The target is an outer membrane protein beta-barrel domain-containing protein from Flavobacteriales.

Target sequence: MKKMTLSIIIITLFYYNSTLAQENKLQLKSTSLGIGLSGLSSDNTDISDTSTAGFTVNLDLSVNLNKHIFSLYLNKDFKFNLYDGREHYNQLNATYGREFELNDWLKLEGHLGLGYFNYSVKNYSTDFKTNKESTIGFPLRVKLIFYTKENFGIGINPNLNLNSLVNTYSVNIVFQHNF

Starting minibinder sequence: ELEEIIEELEEASEEGNDAQVFLAQLDILEEIIEEDDDDDDDDDIVTETVRSMKSILRARLQR

This is the structural model for those sequences.
């Protein structure tokens, strides 16, 4: 339940956009939904030796202050497993980024930041206990967005999360709406 | 399945209300999470955040 309070605080940023930005500075920029495939990118033999691929979904809510982009990035990773069990990886990140207009219909975004990284593993065949570990993670994200309309684009989004438990990566298709 | 998601989001974006687009994205995300996460454990922070955002956004849209 403590994390529910954090969620409410973050939603307050989204909730208020028009009157708070009276200084012509902080504005709602975009939101995007991503789906993709993930893997582990780690030297840690305890986790990465089995090479776990997975399915990932994510959501990105961004605001901007002039050229500075601040985002809330949520990600859930569902690992494919060869045993009777479940592996989920979760991220809640705050990122800073910049956007570069490559042409009228193509934009490149780069983001980096920090956040909460957690994994949850349950093996049904041995002990049914859920093993959970949390750490601080450092996300690195790139979005290449092809805009079919001024306010809608489809893109490719490679992501990386560097943390002390396991380095993860994914390649996603994102559906981005600009405000 | 993927094609349906693309069509839904593009139509929502074209038809206009920014909050409705975000709600559509949140709905899709939650549906994917719920379908694959039947575990009896406490919900993770991602699921909790999505549900909170949806609840607030829906309350706002009813006004």
């Amino acid at each position: 339940m403590k994390k529910m309070t954090l969620s409410i605080i973050i939603i307050t940023l989204f909730y208020y956009n028009s009157t708070l930005a009276q200084e012509n500075k902080l504005q709602l920029k975009s939101t995007s939904l991503g789906i993709g495939l993930s893997g582990l990118s780690s030297d840690n033999t305890d986790i990465s030796d089995t090479s776990t691929a997975g399915f990932t979904v994510n959501l990105d809510l961004s605001v901007n202050l002039n050229k500075h982009i601040f985002s809330l990035y949520l990600n859930k990773d569902f690992k494919f497993n060869l045993y009777d069990g479940r592996e989920h990886y979760n991220q809640l990140n705050a990122t800073y980024g910049r956007e570069f207009e490559l042409n009228d219909w193509l934009k490149l975004e780069g983001h980096l930041g920090l956040g909460y990284f957690n994994y949850s593993v349950k093996n049904y065949s041995t002990d049914f206990k859920t093993n959970k570990e949390s750490t601080i993670g450092f996300p690195l994200r790139v979005k290449l967005i092809f805009y079919t309309k001024e306010n809608f684009g489809i893109g490719i989004n490679p992501n990386l999360n560097l943390n002390s438990l396991v380095n993860t990566y994914s390649v996603n298709i994102v559906f981005q709406h600009n405000f | 399945e993927l094609e349906e998601i693309i069509e839904e989001l593009e139509e929502a974006s074209e038809e206009g209300n920014d909050a409705q687009v975000f709600l559509a994205q949140l709905d899709i995300l939650e549906e994917i999470i719920e379908e694959d996460d039947d575990d009896d454990d406490d919900d993770d922070i991602v699921t909790e955040t999505v549900r909170s955002m949806k609840s607030i956004l829906r309350a706002r849209l009813q006004r």

All structures and binding effects described here are computed, and none has been measured.

Problem: Is the binder variant with L9M and L57F predicted to be better than the starting design, worse, or tied?

Solution: Worse. In the binder's first helix, L9 packs against target F152 and F175, whereas M9 only grazes F175. Binder L2 and I5 also lose contact with that ring. In the third helix, L57 brushes target F14, but F57 finds no steady partner. Looser packing along the first helix may be the cost, though the substitutions are not tested separately. Neither is kept.

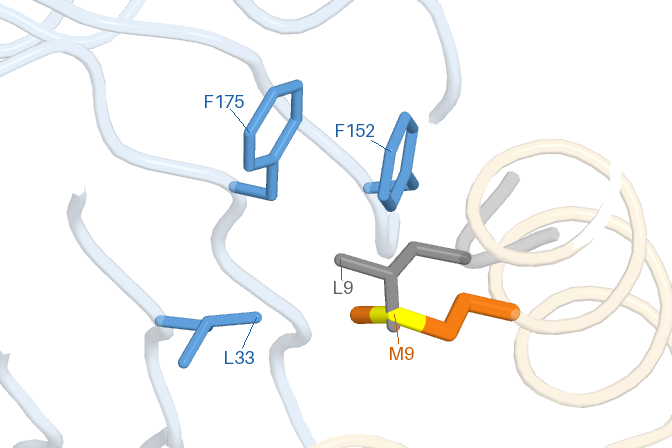
L9M beside target L33, F152 and F175, with the old side chain in gray, the new one in orange and target residues in blue. These views use one predicted model apiece and draw its polar contacts as dashes; the discussion ignores those that don't recur across predictions.

Problem: Would you expect R60M to destabilise the binder–target complex?

Solution: No, predicted stability stays about the same. Near the end of the binder's third helix, R60 only skims target Y15, and M60 makes no lasting contact. The arginine probably contributes little here, and the starting design stays in place.

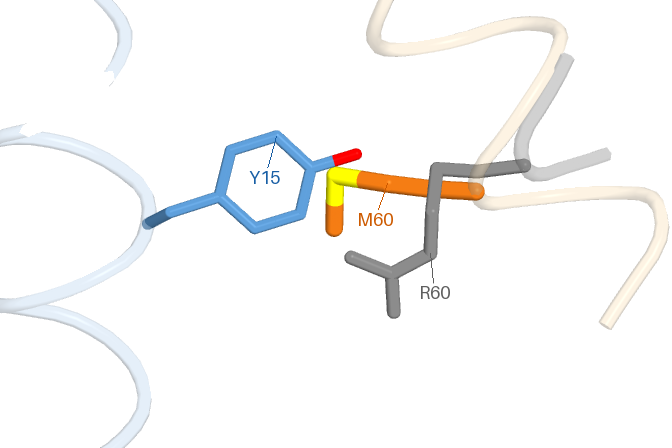
R60M shown with target Y15.

Problem: Does E48I compromise recognition of the target?

Solution: No, modelled recognition is essentially unaffected. Neither glutamate nor isoleucine at this third-helix position holds a steady contact with the target, so the added hydrophobic surface seems to go unused. The substitution is dropped.

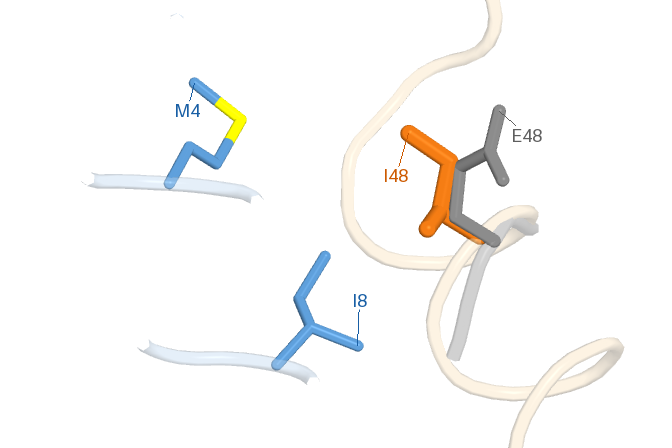
E48I shown with target M4 and I8.

Problem: Is the combination of L29M and L57V likely to strengthen binding?

Solution: Yes, it is predicted to. In the binder's second helix, L29 rests on target L33, V57 and L59. M29 gives up L33, keeps the other two and reaches target N58 and L74. A longer, unbranched side chain plausibly fits better across these strands. At binder position 57, valine packs on target F14, which leucine only brushed, and binder I33 also gains contact with target F78. Either substitution could be responsible, and both enter the best design so far.

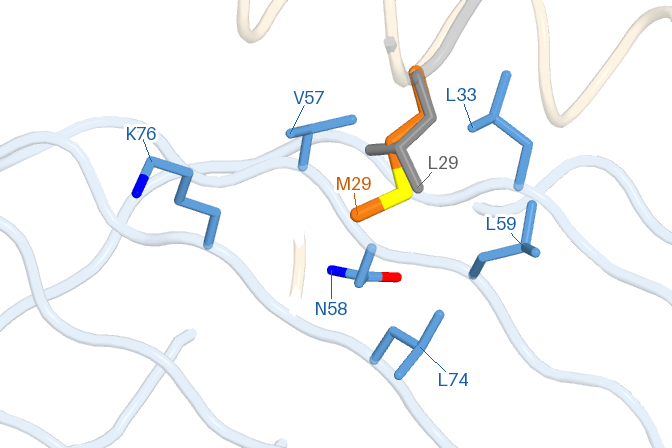
L29M among target L33, V57, N58, L59, L74 and K76.

Problem: How would you tag the predicted outcome of D36F: better, worse or tie?

Solution: Tie. At the end of the binder's second helix, D36 packs on target F78 and hydrogen-bonds to target H88. F36 keeps F78 and adds target F55, but cannot form that hydrogen bond. Aromatic packing may roughly repay the lost polar contact. D36 stays.

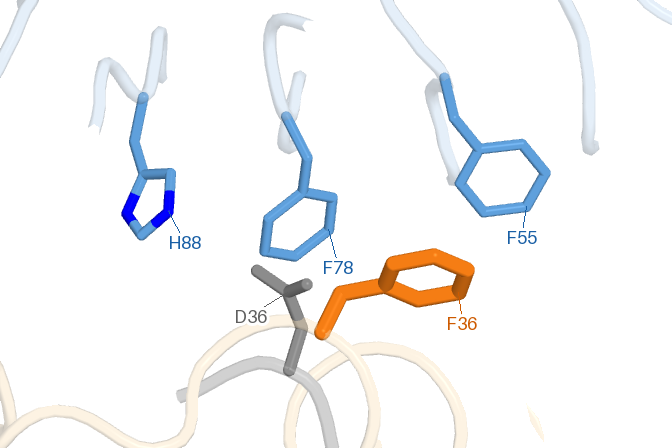
D36F beside target F55, F78 and H88.

Problem: Should V21Q together with M29L be expected to destabilise the complex?

Solution: Yes, the complex is likely destabilised. Both sit in the binder's second helix, where Q21 packs on target H177 just as V21 does. Leucine at 29 regains target L33 but lets go of N58 and L74, and binder I33 loses target F78. This reversal supports the idea that methionine's reach matters, although V21Q may share the blame. Neither is kept.

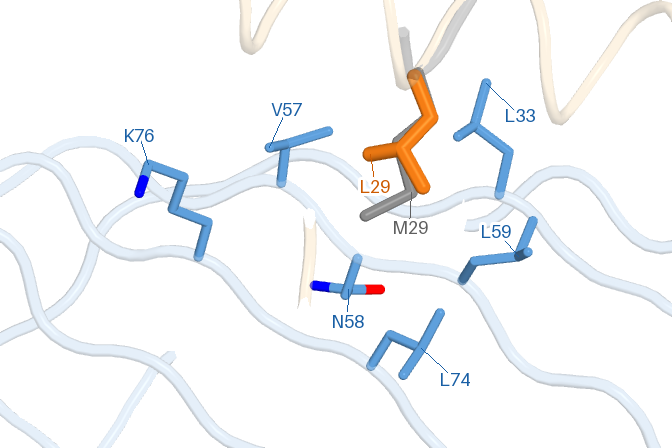
M29L among target L33, V57, N58, L59, L74 and K76.

Problem: Do E48L and V50R compromise recognition of the target?

Solution: Yes, predicted recognition suffers badly. In the binder's third helix, E48 lightly touches target K3 and S7, while L48 has no steady partner. V50 and R50 both graze target L74. Elsewhere, binder F22, I45 and T49 lose their packing on target F14, L6 and I10, respectively. A charged arginine may sit poorly near a leucine, but the contacts do not explain so large a drop. Both substitutions are discarded.

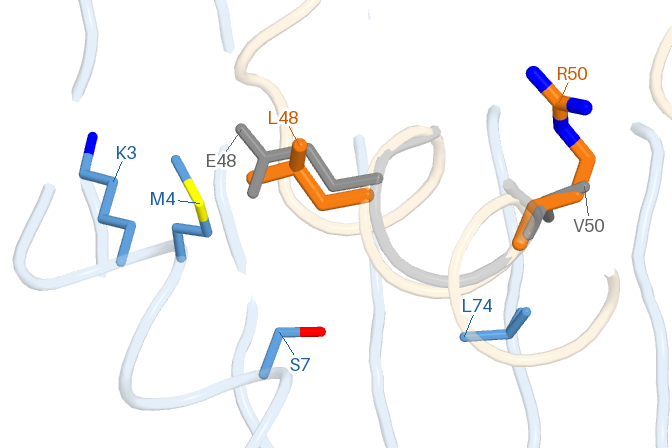
E48L and V50R shown with target K3, M4, S7 and L74.

Problem: Is D36F paired with D42N likely to strengthen binding?

Solution: No, the predicted effect is about neutral. Binder F36 again trades the hydrogen bond to target H88 for packing on F55. In the binder's acidic loop, uncharged N42 loses the salt bridge from D42 to target K132. Since D36F alone also ties, that bridge appears dispensable. The best design so far is unchanged.

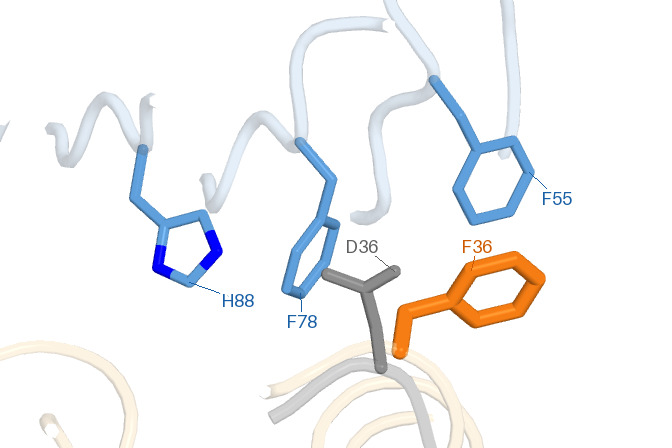
D36F with target F55, F78 and H88 nearby.

Problem: Is the variant with E14Y, F22S, L26D and I45L predicted to be better, worse or tied?

Solution: Much worse. The variant cannot be placed on the target with confidence, so only the old contacts are known. Binder E14, in the first helix, forms a salt bridge with target K149. In the second helix, F22 packs on target F14, T31 and L59, and L26 also rests on L59. In the third, I45 packs on target L6, L92 and Y116. Putting serine and a charged aspartate against a largely hydrophobic patch is a plausible cause, but no substitution is isolated. None is kept.

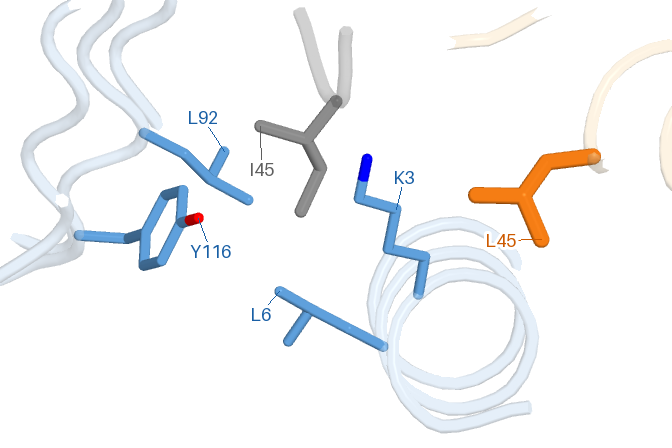
I45L, laid onto the earlier design's pose, with target K3, L6, L92 and Y116.

Problem: Would you expect D37S, D42Y, I45L and I56S to destabilise the complex?

Solution: No, computed stability hardly changes. In the binder's loop, position 37 swaps a glancing contact with target H88 for one with R86. Y42 loses the salt bridge to target K132, while binder D38 gains one to target R86, perhaps compensating. In the third helix, L45 keeps target L92 and Y116 but loses L6, and S56 gives up isoleucine's packing on target I11 and F14. These contacts near the target's N-terminus seem to count for little. The variant is set aside.

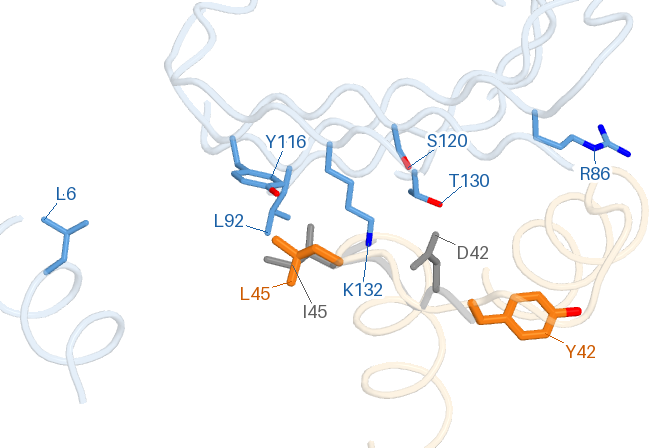
I45L and D42Y shown with target L6, R86, L92, Y116, T130 and K132.

Problem: Do S13E, D27Q, D42P and I56A compromise recognition of the target?

Solution: No, recognition is predicted to improve. In the binder's first helix, S13 packs on target F152 and hydrogen-bonds to H177. The longer E13 keeps both and also packs against H177, though a backbone hydrogen bond to target N151 goes. Position 27, in the second helix, has no steady contact before or after. P42 loses the salt bridge to target K132, but binder D41 and D43 take it over.

The gain comes despite A56 losing target I11 and F14, binder I6 and L9 losing target F175, and binder E10 losing its salt bridge to target K149. A closer fit at H177 and a repositioned loop are both possible explanations. All four substitutions are carried forward.

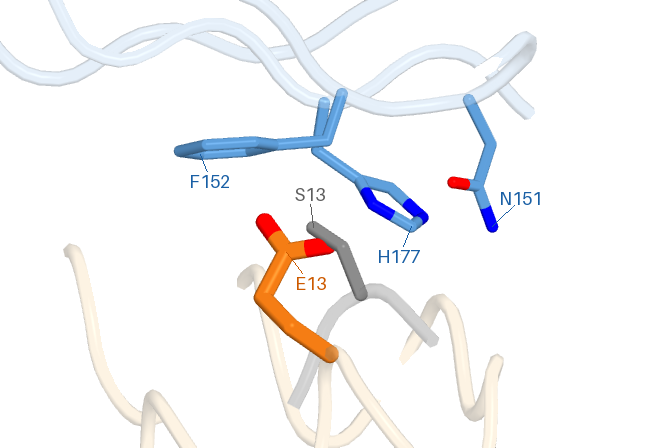
S13E beside target N151, F152 and H177.

Problem: Are E13D, D18N, I33E and D41S together likely to strengthen binding?

Solution: No, they are predicted to weaken it greatly. The shorter binder D13 still hydrogen-bonds to target H177 and gains a salt bridge to K149, but no longer packs on F152 or H177. In the second helix, N18 retains its contacts with target H177 and F179 and adds packing on H177. Binder E33 touches target K76 and F78 as I33 does, but brings a charge to the aromatic ring. In the loop, S41 loses the salt bridge to target K132. Lost packing and a poorly placed charge may outweigh the new bridge, though the blame cannot be divided. None is kept.

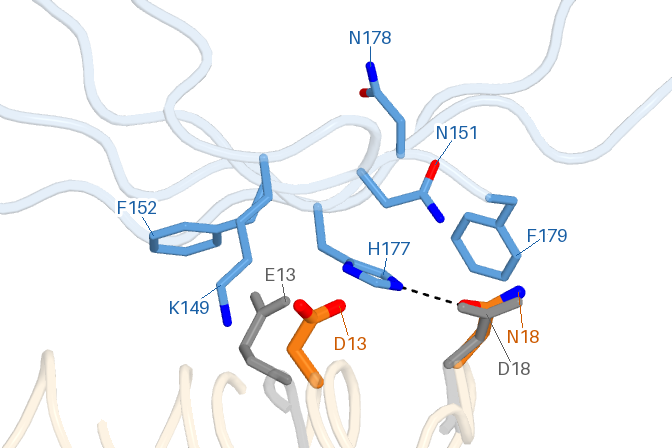
E13D and D18N shown with target K149, N151, F152, H177, N178 and F179.

Problem: On the present best design so far, would you tag D36F as better, worse or a tie?

Solution: The prediction is a tie. Binder F36 once more packs on target F55 and F78 at the price of the hydrogen bond to H88, while binder D37 now packs on H88. The exchange looks even in this background too, and D36 remains.

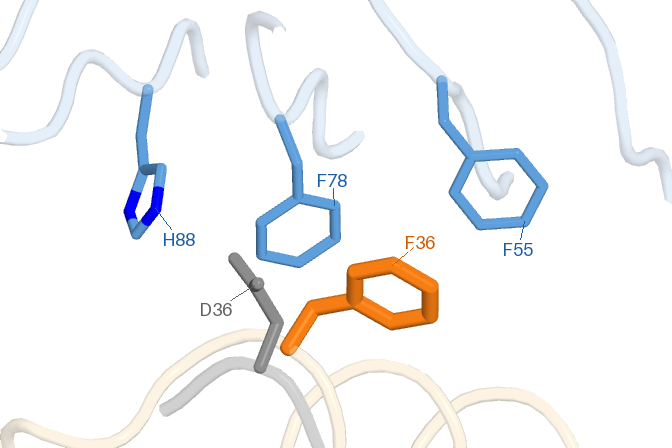
D36F next to target F55, F78 and H88.

Problem: Would you expect F22L to destabilise the complex?

Solution: No, the complex is likely stabilised. In the binder's second helix, F22 packs on target T31, L59 and L61, whereas L22 keeps only T31. The gain belongs to this substitution alone, yet the contacts do not explain it. Perhaps leucine stays hydrophobic while fitting more easily than the bulky ring. It joins the best design so far.

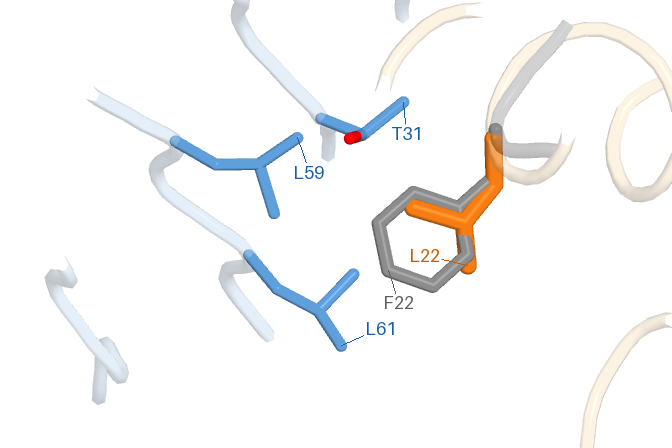
F22L beside target T31, L59 and L61.

Problem: Do E14Y, M29N, D44G and I45V compromise recognition of the target?

Solution: Yes, severely in the prediction, which finds no reliable bound arrangement. Before the change, binder E14 only brushes target K149, but M29 spans target V57, N58, L59 and L74. Binder D44, in the loop, forms a salt bridge with target K76, and I45 packs on target L92 and Y116. A short, polar asparagine probably suits the methionine's site poorly, glycine cannot form the bridge, and valine has less reach. Their separate effects are unknown, and all four substitutions are discarded.

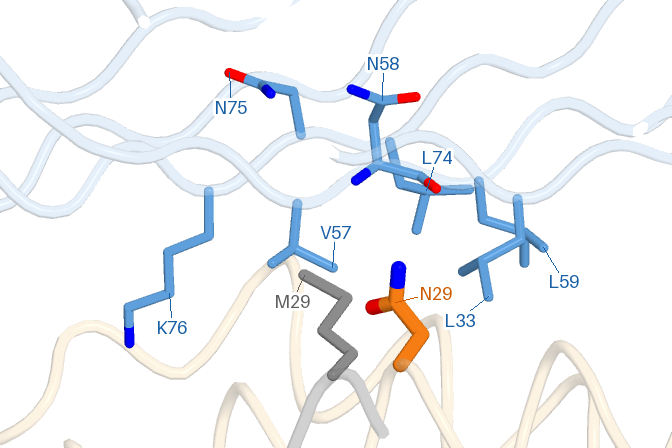
M29N shown with target L33, V57, N58, L59, L74, N75 and K76.

The best design overall carries S13E, F22L, D27Q, L29M, D42P, I56A and L57V. It is predicted to bind far better than the starting design, with a confidently modelled interface.

Final sequence: ELEEIIEELEEAEEEGNDAQVLLAQLQIMEEIIEEDDDDDDPDDIVTETVRSMKSAVRARLQR

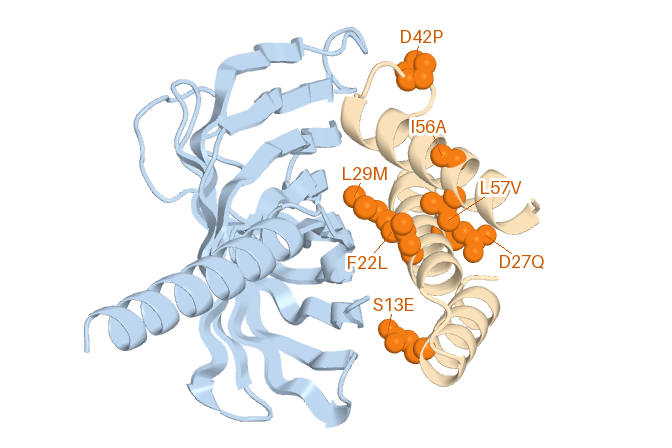
The whole final complex, with the target in pale blue, the binder in pale orange and side chains that differ from the start as orange spheres.

For this target, the predictions favor a largely hydrophobic second helix lying across the strands. Methionine at binder position 29 reaches target V57, N58, L59 and L74, flanked by binder L26, I28, I32 and I33. Leucine is preferred to phenylalanine at 22. From the third helix, binder I45 covers target L92 and Y116, and leucine appears acceptable there too.

The favored design adds polar contacts to this packing. Binder E13 and D18 hydrogen-bond to target H177, and binder Q25 to target T31 and the backbone of F175. Aspartates at binder positions 40, 41, 43 and 44 pair with target K122, K132 and K76, while 42 need not be acidic. Aspartate and phenylalanine serve about equally at 36.

The predictions argue against short polar or charged residues at binder positions 22, 26, 29 and 33, aspartate at 13 and arginine at 50, although each appears only alongside other substitutions. Hydrophobic replacements at 48 or 60 bring no computed gain.